Nanobody substitutions against a KfrA domain from Aeromonas

The target is the KfrA N-terminal DNA-binding domain-containing protein from Aeromonas, possibly just one domain of it: MNNNEVFKTLLHLTGCSKNKPLLLELFALGGQPEITHSLVRGWRADPASSRGTAMPDWALRAFFAGLFEYRDRQADQGVEVFCFPRDPDARCD

The starting nanobody, numbered sequentially rather than by an antibody scheme, is: QVQLQESGGGLVQAGGSLRLSCAASGRTDNIYMMAWFRQTPGKEREFVAAIFLESGNTLYADSVKGRLTISRGNAKNTVSLQMNVLKPDDTAVYYCAAGDVYRNIADGYWGQGTQVTVSS

A model of the two together, with the target as the first chain:
């Protein structure tokens, strides 16, 4: 499983795939505030698409760091996120 | 198509406090974050603080942690920067910036800046 497949799986599991502002926030919290919507689209793109680009290790690491940082900050406010409900559309509020 | 207006700059003695404000107007539907940068003559703009408008999460430069606080204002797409225990090194033009979901902050929207001067 390559980085793009891991990233897309994480987006599905966390319910973040439909929340563009949150996606960009996660990268920023993970130390990469320069990540753009266009870059994220490239990492999510269908491999048959001309927009498909390989996700580098540092970007995936930033996304993981951002997920944990966001969860910790939400927990400090008494909010549980990324709890993996059976309905994946119920997350990333 | 988004306009940013800073206010609240001025002259303050070292150890003092100042509150900057920034309001975004125009086509703000896709704005997800707002930020403050500062610039002294002859240097590149330096990140100060950012806030994500939906979550309220904040980011700070190490040099300002504990002294400067970014927060959302009462009006939509309004942020403020509370500046406490000000030092002469905090003297700069402070710029408000906003990022939308389609471009990064560097290519986003910028205000004209407001001067903050901290005298010793």
């Amino acid at each position: 499983m390559n980085n793009n497949e891991v990233f897309k799986t994480l987006l599905h599991l966390t319910g973040c795939s439909k929340n563009k502002p949150l996606l960009l926030e996660l990268f920023a919290l993970g130390g990469q505030p320069e990540i753009t919507h266009s870059l994220v689209r490239g990492w999510r793109a269908d491999p048959a698409s001309s927009r498909g680009t390989a996700m580098p290790d540092w970007a995936l690491r930033a996304f993981f760091a951002g997920l944990f940082e966001y969860r910790d900050r939400q927990a400090d406010q008494g909010v549980e996120v990324f709890c993996f409900p059976r309905d994946p559309d119920a997350r990333c509020d | 198509q988004v306009q940013l207006q800073e206010s609240g700059g001025g002259l303050v003695q070292a150890g003092g406090s100042l509150r900057l404000s920034c309001a975004a107007s125009g086509r703000t539907d896709n704005i997800y974050m707002m930020a403050w940068f500062r610039q002294t003559p002859g240097k590149e703009r330096e990140f100060v603080a950012a806030i994500f408008l939906e979550s309220g999460n904040t980011l700070y430069a190490d040099s300002v942690k504990g002294r400067l606080t970014i927060s959302r204002g009462n009006a939509k797409n309004t942020v403020s920067l509370q500046m406490n225990v000000l030092k002469p090194d905090d003297t700069a033009v402070y710029y408000c910036a906003a990022g939308d979901v389609y471009r990064n902050i560097a290519d986003g929207y910028w205000g004209q800046g407001t001067q903050v001067t901290v005298s010793s």

All structures here are computed, and every verdict on binding comes from a predicted score for the interface, not from a measurement.

What do p.Val101Met and p.Asn104Arg, both in CDR3, do to the starting nanobody? The predicted effect is positive, and this mutant becomes the baseline. Met101 keeps valine's packing against target Lys20, Pro21 and Leu24 and adds a backbone-to-backbone hydrogen bond with His37. Arg104 only grazes target Glu34 and Thr36, where asparagine made a hydrogen bond and packed, respectively. The new backbone bond may outweigh that loss, but neither substitution is tested alone.

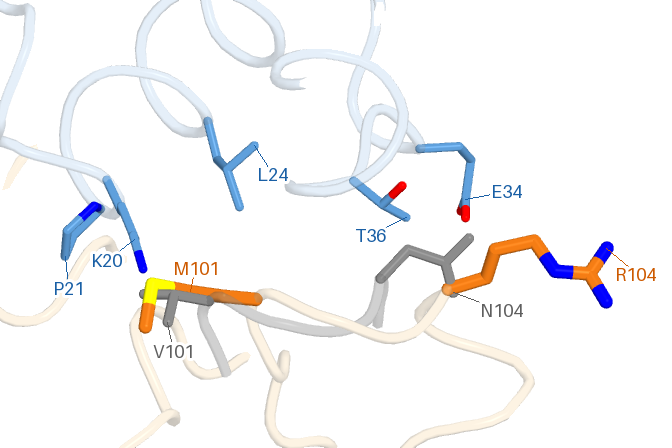
Substitutions p.Val101Met and p.Asn104Arg near target Lys20, Pro21, Leu24, Glu34 and Thr36, with old side chains gray, new ones orange and target residues blue. Each close-up shows one of several predicted models, with close polar atoms joined by dashes; the text counts only contacts that most of the models share.

How does the baseline respond to p.Asn57Met in CDR2 with p.Tyr102Trp in CDR3? Predicted binding is far weaker, and no reliable pose emerges. In the baseline, Asn57 hydrogen-bonds to target Glu25 and rests against Arg73, while Tyr102 hydrogen-bonds to Lys20 and lies on His37. Methionine lacks the amide and tryptophan the hydroxyl, so either could be responsible.

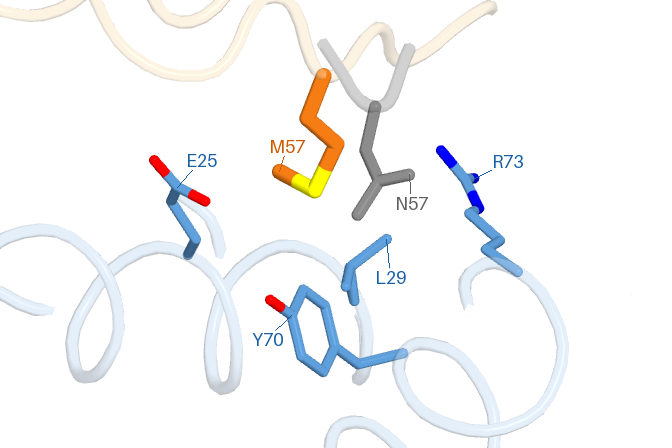
Substitution p.Asn57Met near target Glu25, Leu29, Tyr70 and Arg73.

What follows from p.Phe52Leu in CDR2 with p.Tyr102Ser? There is a large predicted loss. Leu52 retains contact with target Glu25 and Ala28 and adds Leu29, but Ser102 gives up Lys20 and His37 and merely brushes Thr36. New hydrogen bonds reach target Asn19, Glu25 and Pro33, yet binder Tyr32 leaves Pro21 and Asn57 loses its bond to Glu25. The nanobody seems to settle into a less favorable fit.

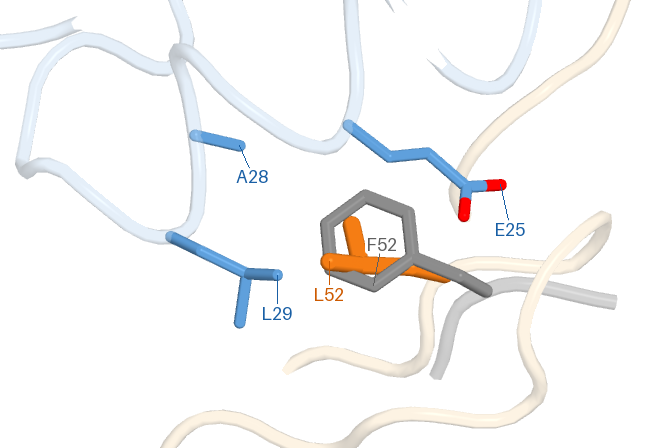
Substitution p.Phe52Leu near target Glu25, Ala28 and Leu29.

How does p.Tyr32Gly in CDR1 fare alongside p.Glu54Tyr in CDR2? The mutant is predicted to bind far worse and cannot be placed with confidence. Glycine removes the ring that covers target Pro21 and Leu24, a plausible cause. Glu54 hardly meets target Asn19 and Pro21, though a bulky tyrosine there could also interfere.

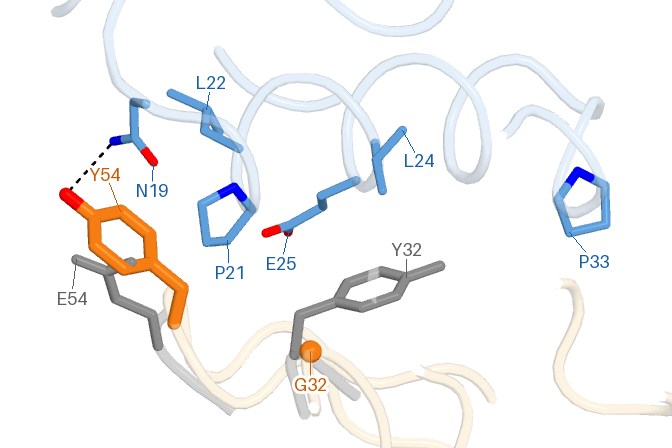
Substitutions p.Tyr32Gly and p.Glu54Tyr near target Asn19, Pro21, Leu24 and Glu25.

What about p.Ser55Gly in CDR2 with p.Arg103His in CDR3? The predicted effect is strongly negative, with no dependable pose. Ser55 hydrogen-bonds to target Glu25, and glycine has no hydroxyl to offer that carboxylate. Arg103 only skims target Thr36, so the contacts point toward the serine without clearing the other substitution.

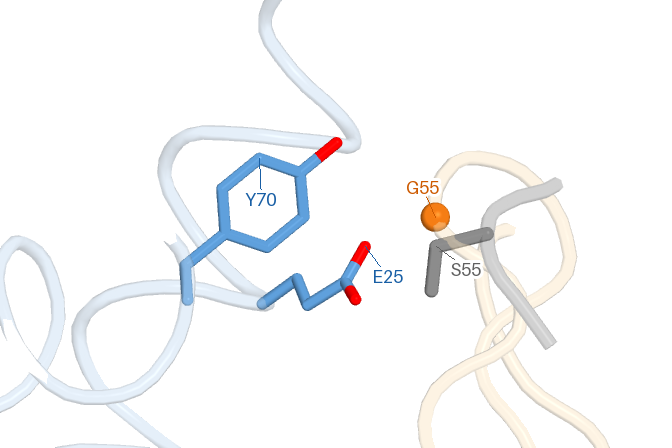
Substitution p.Ser55Gly near target Glu25 and Tyr70.

What happens with the conservative pair p.Glu54Asp and p.Asn57Gln? This mutant is far inferior by the score, and its placement is uncertain. The acid at binder position 54, already peripheral, shortens by a methylene, while the amide at 57 lengthens by one. Asparagine's reach may be what lets it bond to target Glu25 while lying against Arg73.

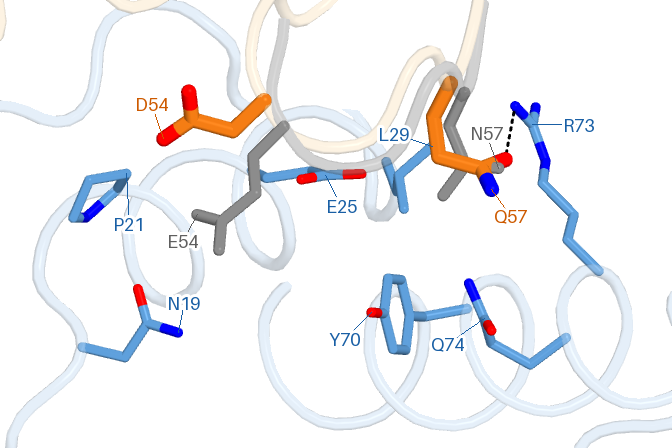
Substitutions p.Glu54Asp and p.Asn57Gln near target Asn19, Pro21, Glu25 and Arg73.

What is the effect of p.Tyr32Trp with p.Tyr102Asp? The pair brings a predicted gain and joins Met101 and Arg104 in the new baseline. Trp32 keeps target Pro21 and Leu24 and extends over Glu25 and Ala28, and binder Ile105 gains packing on Pro33. Asp102 loses the bond to target Lys20 and only grazes Thr36 and His37. The broader indole ring, spread along a helix face, is the likelier benefit, although it is not isolated.

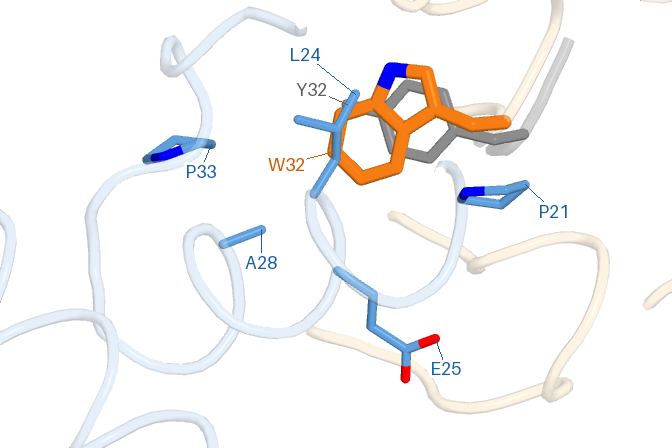
Substitution p.Tyr32Trp near target Pro21, Leu24, Glu25, Ala28 and Pro33.

How does this baseline take p.Asn57Thr with p.Arg103Leu? Predicted binding is much weaker. Thr57 preserves the hydrogen bond to target Glu25 and the packing on Arg73, even adding Leu29. Leu103 is as marginal at target Thr36 as arginine was. The contacts do not explain the drop.

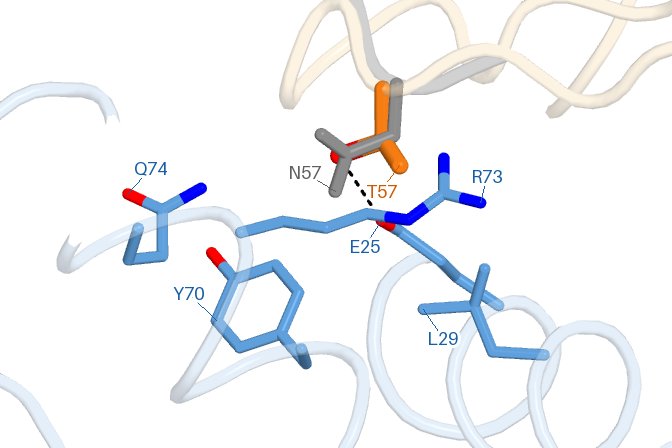
Substitution p.Asn57Thr near target Glu25, Leu29 and Arg73.

What do p.Phe52Tyr and p.Thr58Asp do together in CDR2? They cause a large predicted loss. Tyr52 contacts target Glu25, Ala28 and Leu29, just as phenylalanine does in this baseline. Asp58 keeps the backbone hydrogen bond to target Arg73 and adds a salt bridge with it, but binder Trp32 slips off Pro21. An extra charge pair is no guarantee of a better prediction.

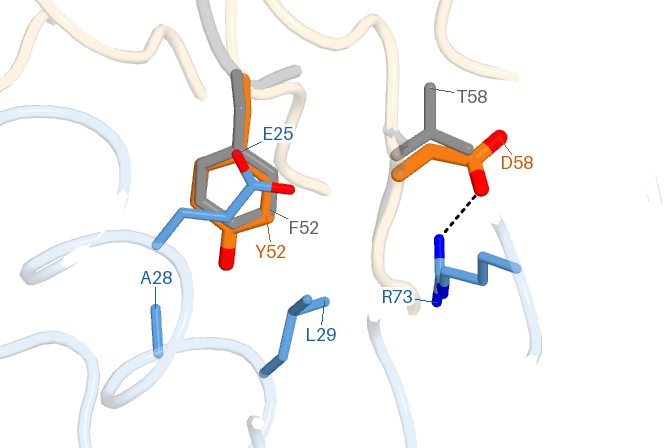
Substitutions p.Phe52Tyr and p.Thr58Asp near target Glu25, Ala28, Leu29 and Arg73.

And if p.Phe52Tyr is paired with p.Thr58Ala instead? The mutant is predicted to bind far worse than the baseline. Tyr52 makes the same contacts and Ala58 holds the backbone bond to target Arg73, while binder Leu59 loses Leu29. Tyrosine is common to both mutants, suggesting that its hydroxyl suits this largely nonpolar patch poorly, though both also give up Thr58.

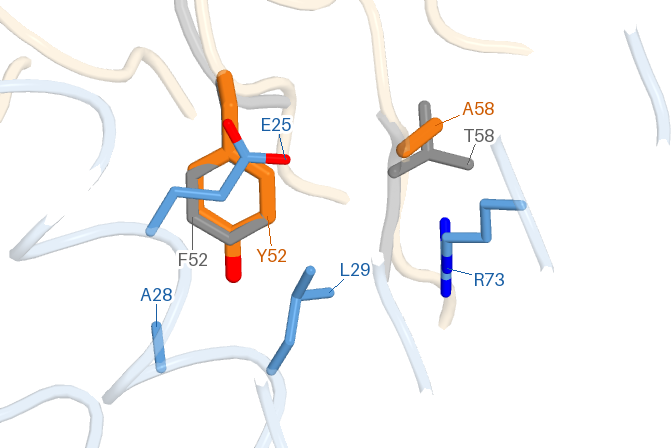
Substitutions p.Phe52Tyr and p.Thr58Ala near target Glu25, Ala28, Leu29 and Arg73.

Where does p.Ser55Asn with p.Thr58Met leave the design? It is inferior by the score, though less severely than the other losing mutants so far. Asn55 still hydrogen-bonds to target Glu25, and the backbone of Met58 to Arg73. Binder Glu54 gains a bond to target Asn19, but Asn57 stops packing on Arg73. Keeping a donor at 55 may limit the damage.

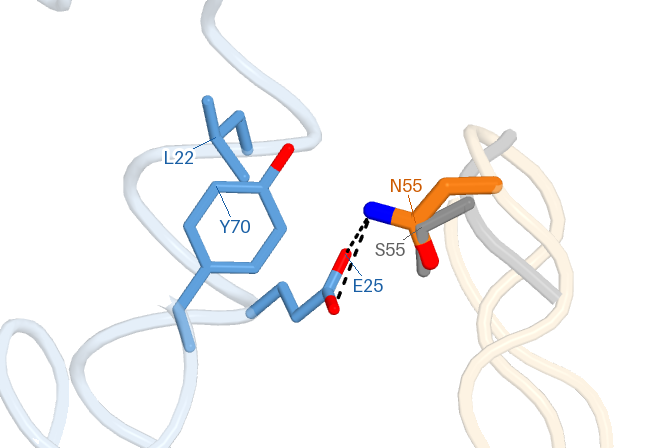
Substitution p.Ser55Asn near target Leu22, Glu25 and Tyr70.

What comes of p.Trp32Met with p.Phe52Lys? The predicted effect is strongly negative, and no trustworthy pose is found. The baseline's two rings together cover target Pro21, Leu24, Glu25, Ala28 and Leu29. Flexible chains probably cannot replace those flat surfaces, and although lysine could in principle pair with Glu25, it also brings charge to nonpolar neighbors.

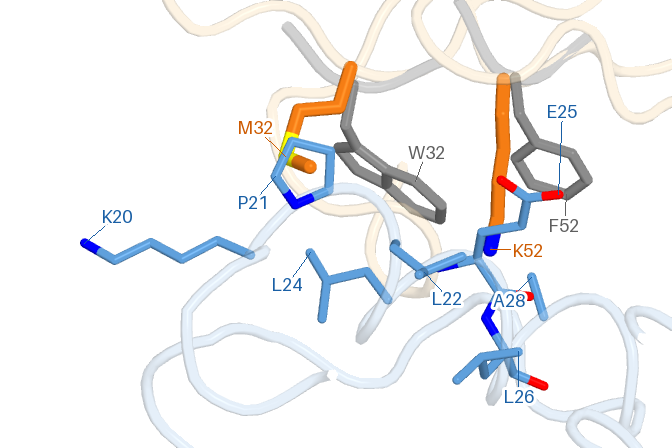
Substitutions p.Trp32Met and p.Phe52Lys, laid onto the baseline's pose, near target Pro21, Leu24, Glu25 and Ala28.

How about p.Leu59Asp in CDR2 with p.Asp102Ser? Predicted binding is far weaker, with no convincing placement. Binder Leu59 rests on target Leu29, a hydrophobic partner ill suited to a carboxylate. Since Asp102 scarcely contacts the target, position 59 is the more obvious suspect.

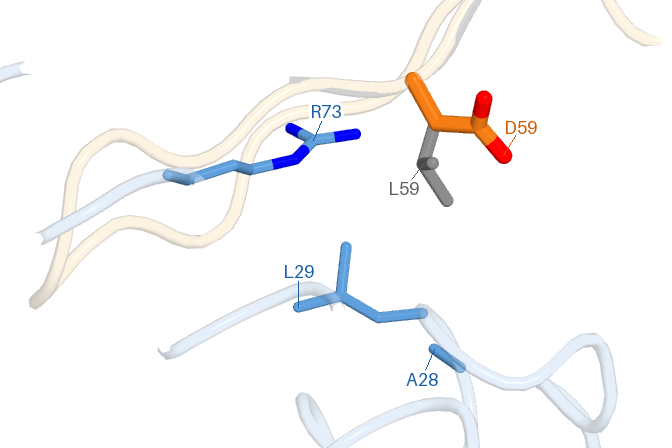
Substitution p.Leu59Asp, laid onto the baseline's pose, near target Ala28, Leu29 and Arg73.

What if the same positions take p.Leu59Tyr and p.Asp102Arg? The result is a large predicted loss. Tyr59 leaves target Leu29 and finds no stable partner, and Arg102 only brushes Ser38. A compact aliphatic side chain may fit position 59 better than a ring or an acid, but the charge reversal at 102 could also matter.

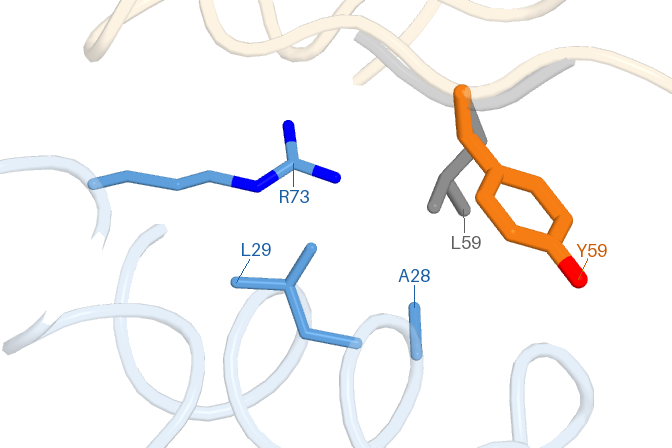
Substitution p.Leu59Tyr near target Ala28, Leu29 and Arg73.

How does p.Trp32Asn perform with p.Arg104Lys? The mutant is predicted to bind much worse. Asn32 keeps none of tryptophan's contacts. Arg104 forms a salt bridge with target Glu34 in this baseline, whereas Lys104 only packs against it. Binder Leu59 gains target Ala28, but Phe52 loses Leu29, Asn57 loses Arg73 and Ile105 loses Pro33. This wider loosening is consistent with Trp32 acting as an anchor.

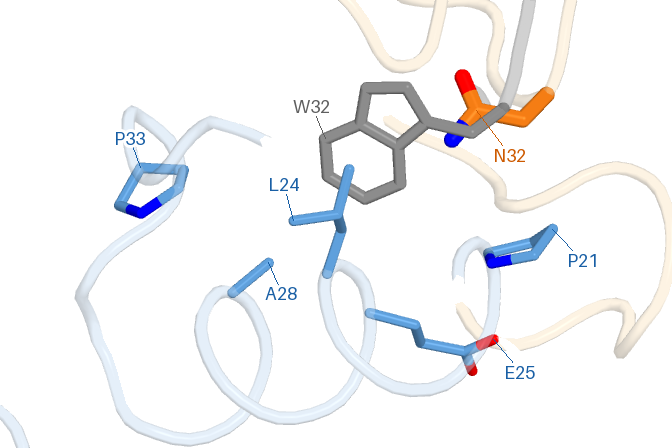
Substitution p.Trp32Asn near target Pro21, Leu24, Glu25, Ala28 and Pro33.

What results from p.Asn57Tyr with p.Thr58Ala? The mutant is far inferior by the score. Tyr57 packs against target Tyr70, Arg73 and Gln74 and hydrogen-bonds to Gln74, including its backbone, but abandons Glu25. Ala58 retains its backbone bond to target Arg73. Binder Glu54 picks up target Asn19 and Glu25, while Leu59 loses Leu29. The added contacts apparently do not compensate for disturbing the original CDR2 fit.

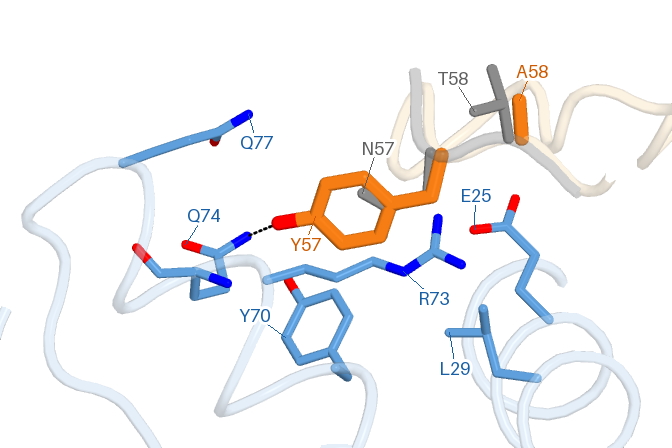
Substitutions p.Asn57Tyr and p.Thr58Ala near target Glu25, Tyr70, Arg73 and Gln74.

What do p.Gly99Val and p.Gly108Ser in CDR3 do? Predicted binding is stronger, and both are kept. Neither position holds a lasting contact with the target before or after, and the one contact gained is binder Leu59 against target Ala28. That hardly explains the result, though replacing glycines may restrain the loop in a useful shape.

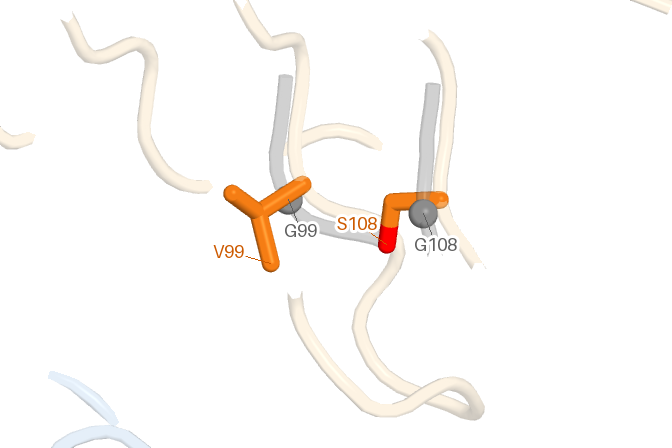
Substitutions p.Gly99Val and p.Gly108Ser, with no target residue close enough to be drawn.

This last mutant is the best overall, with a confidently modelled interface and a large predicted gain over the start. It carries p.Tyr32Trp, p.Gly99Val, p.Val101Met, p.Tyr102Asp, p.Asn104Arg and p.Gly108Ser: QVQLQESGGGLVQAGGSLRLSCAASGRTDNIWMMAWFRQTPGKEREFVAAIFLESGNTLYADSVKGRLTISRGNAKNTVSLQMNVLKPDDTAVYYCAAVDMDRRIADSYWGQGTQVTVSS

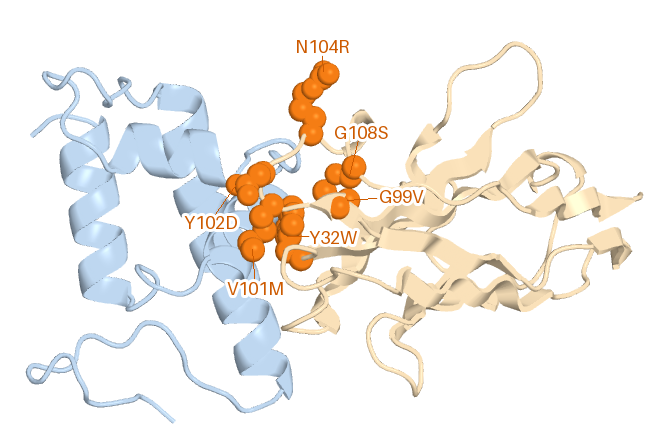
The final complex, with the target pale blue, the binder pale orange and side chains that differ from the start as orange spheres.

With every substitution tested in a pair, preferences at single positions remain inferences. The predictions favor nonpolar cover for the target helix spanning Lys20 to Leu29: a broad aromatic at binder position 32, phenylalanine at 52, leucine at 59 and methionine at 101. They also favor small hydrogen-bond donors, Ser55 and Asn57, facing target Glu25. Backbone hydrogen bonds complete the interface, from binder Thr58 to target Arg73, Met101 to His37 and Ile105 to Glu34, with Ile105 also packing on Pro33 and Glu34. Replacing the CDR3 glycines at 99 and 108 appears to help indirectly.

The predictions argue against giving up the ring at binder position 32, putting charge or a hydroxyl on the nonpolar patch at 52 or 59, and trading the CDR2 arrangement for extra contacts. Every mutant that alters CDR2 is predicted to bind worse, even when it gains a salt bridge or new hydrogen bonds.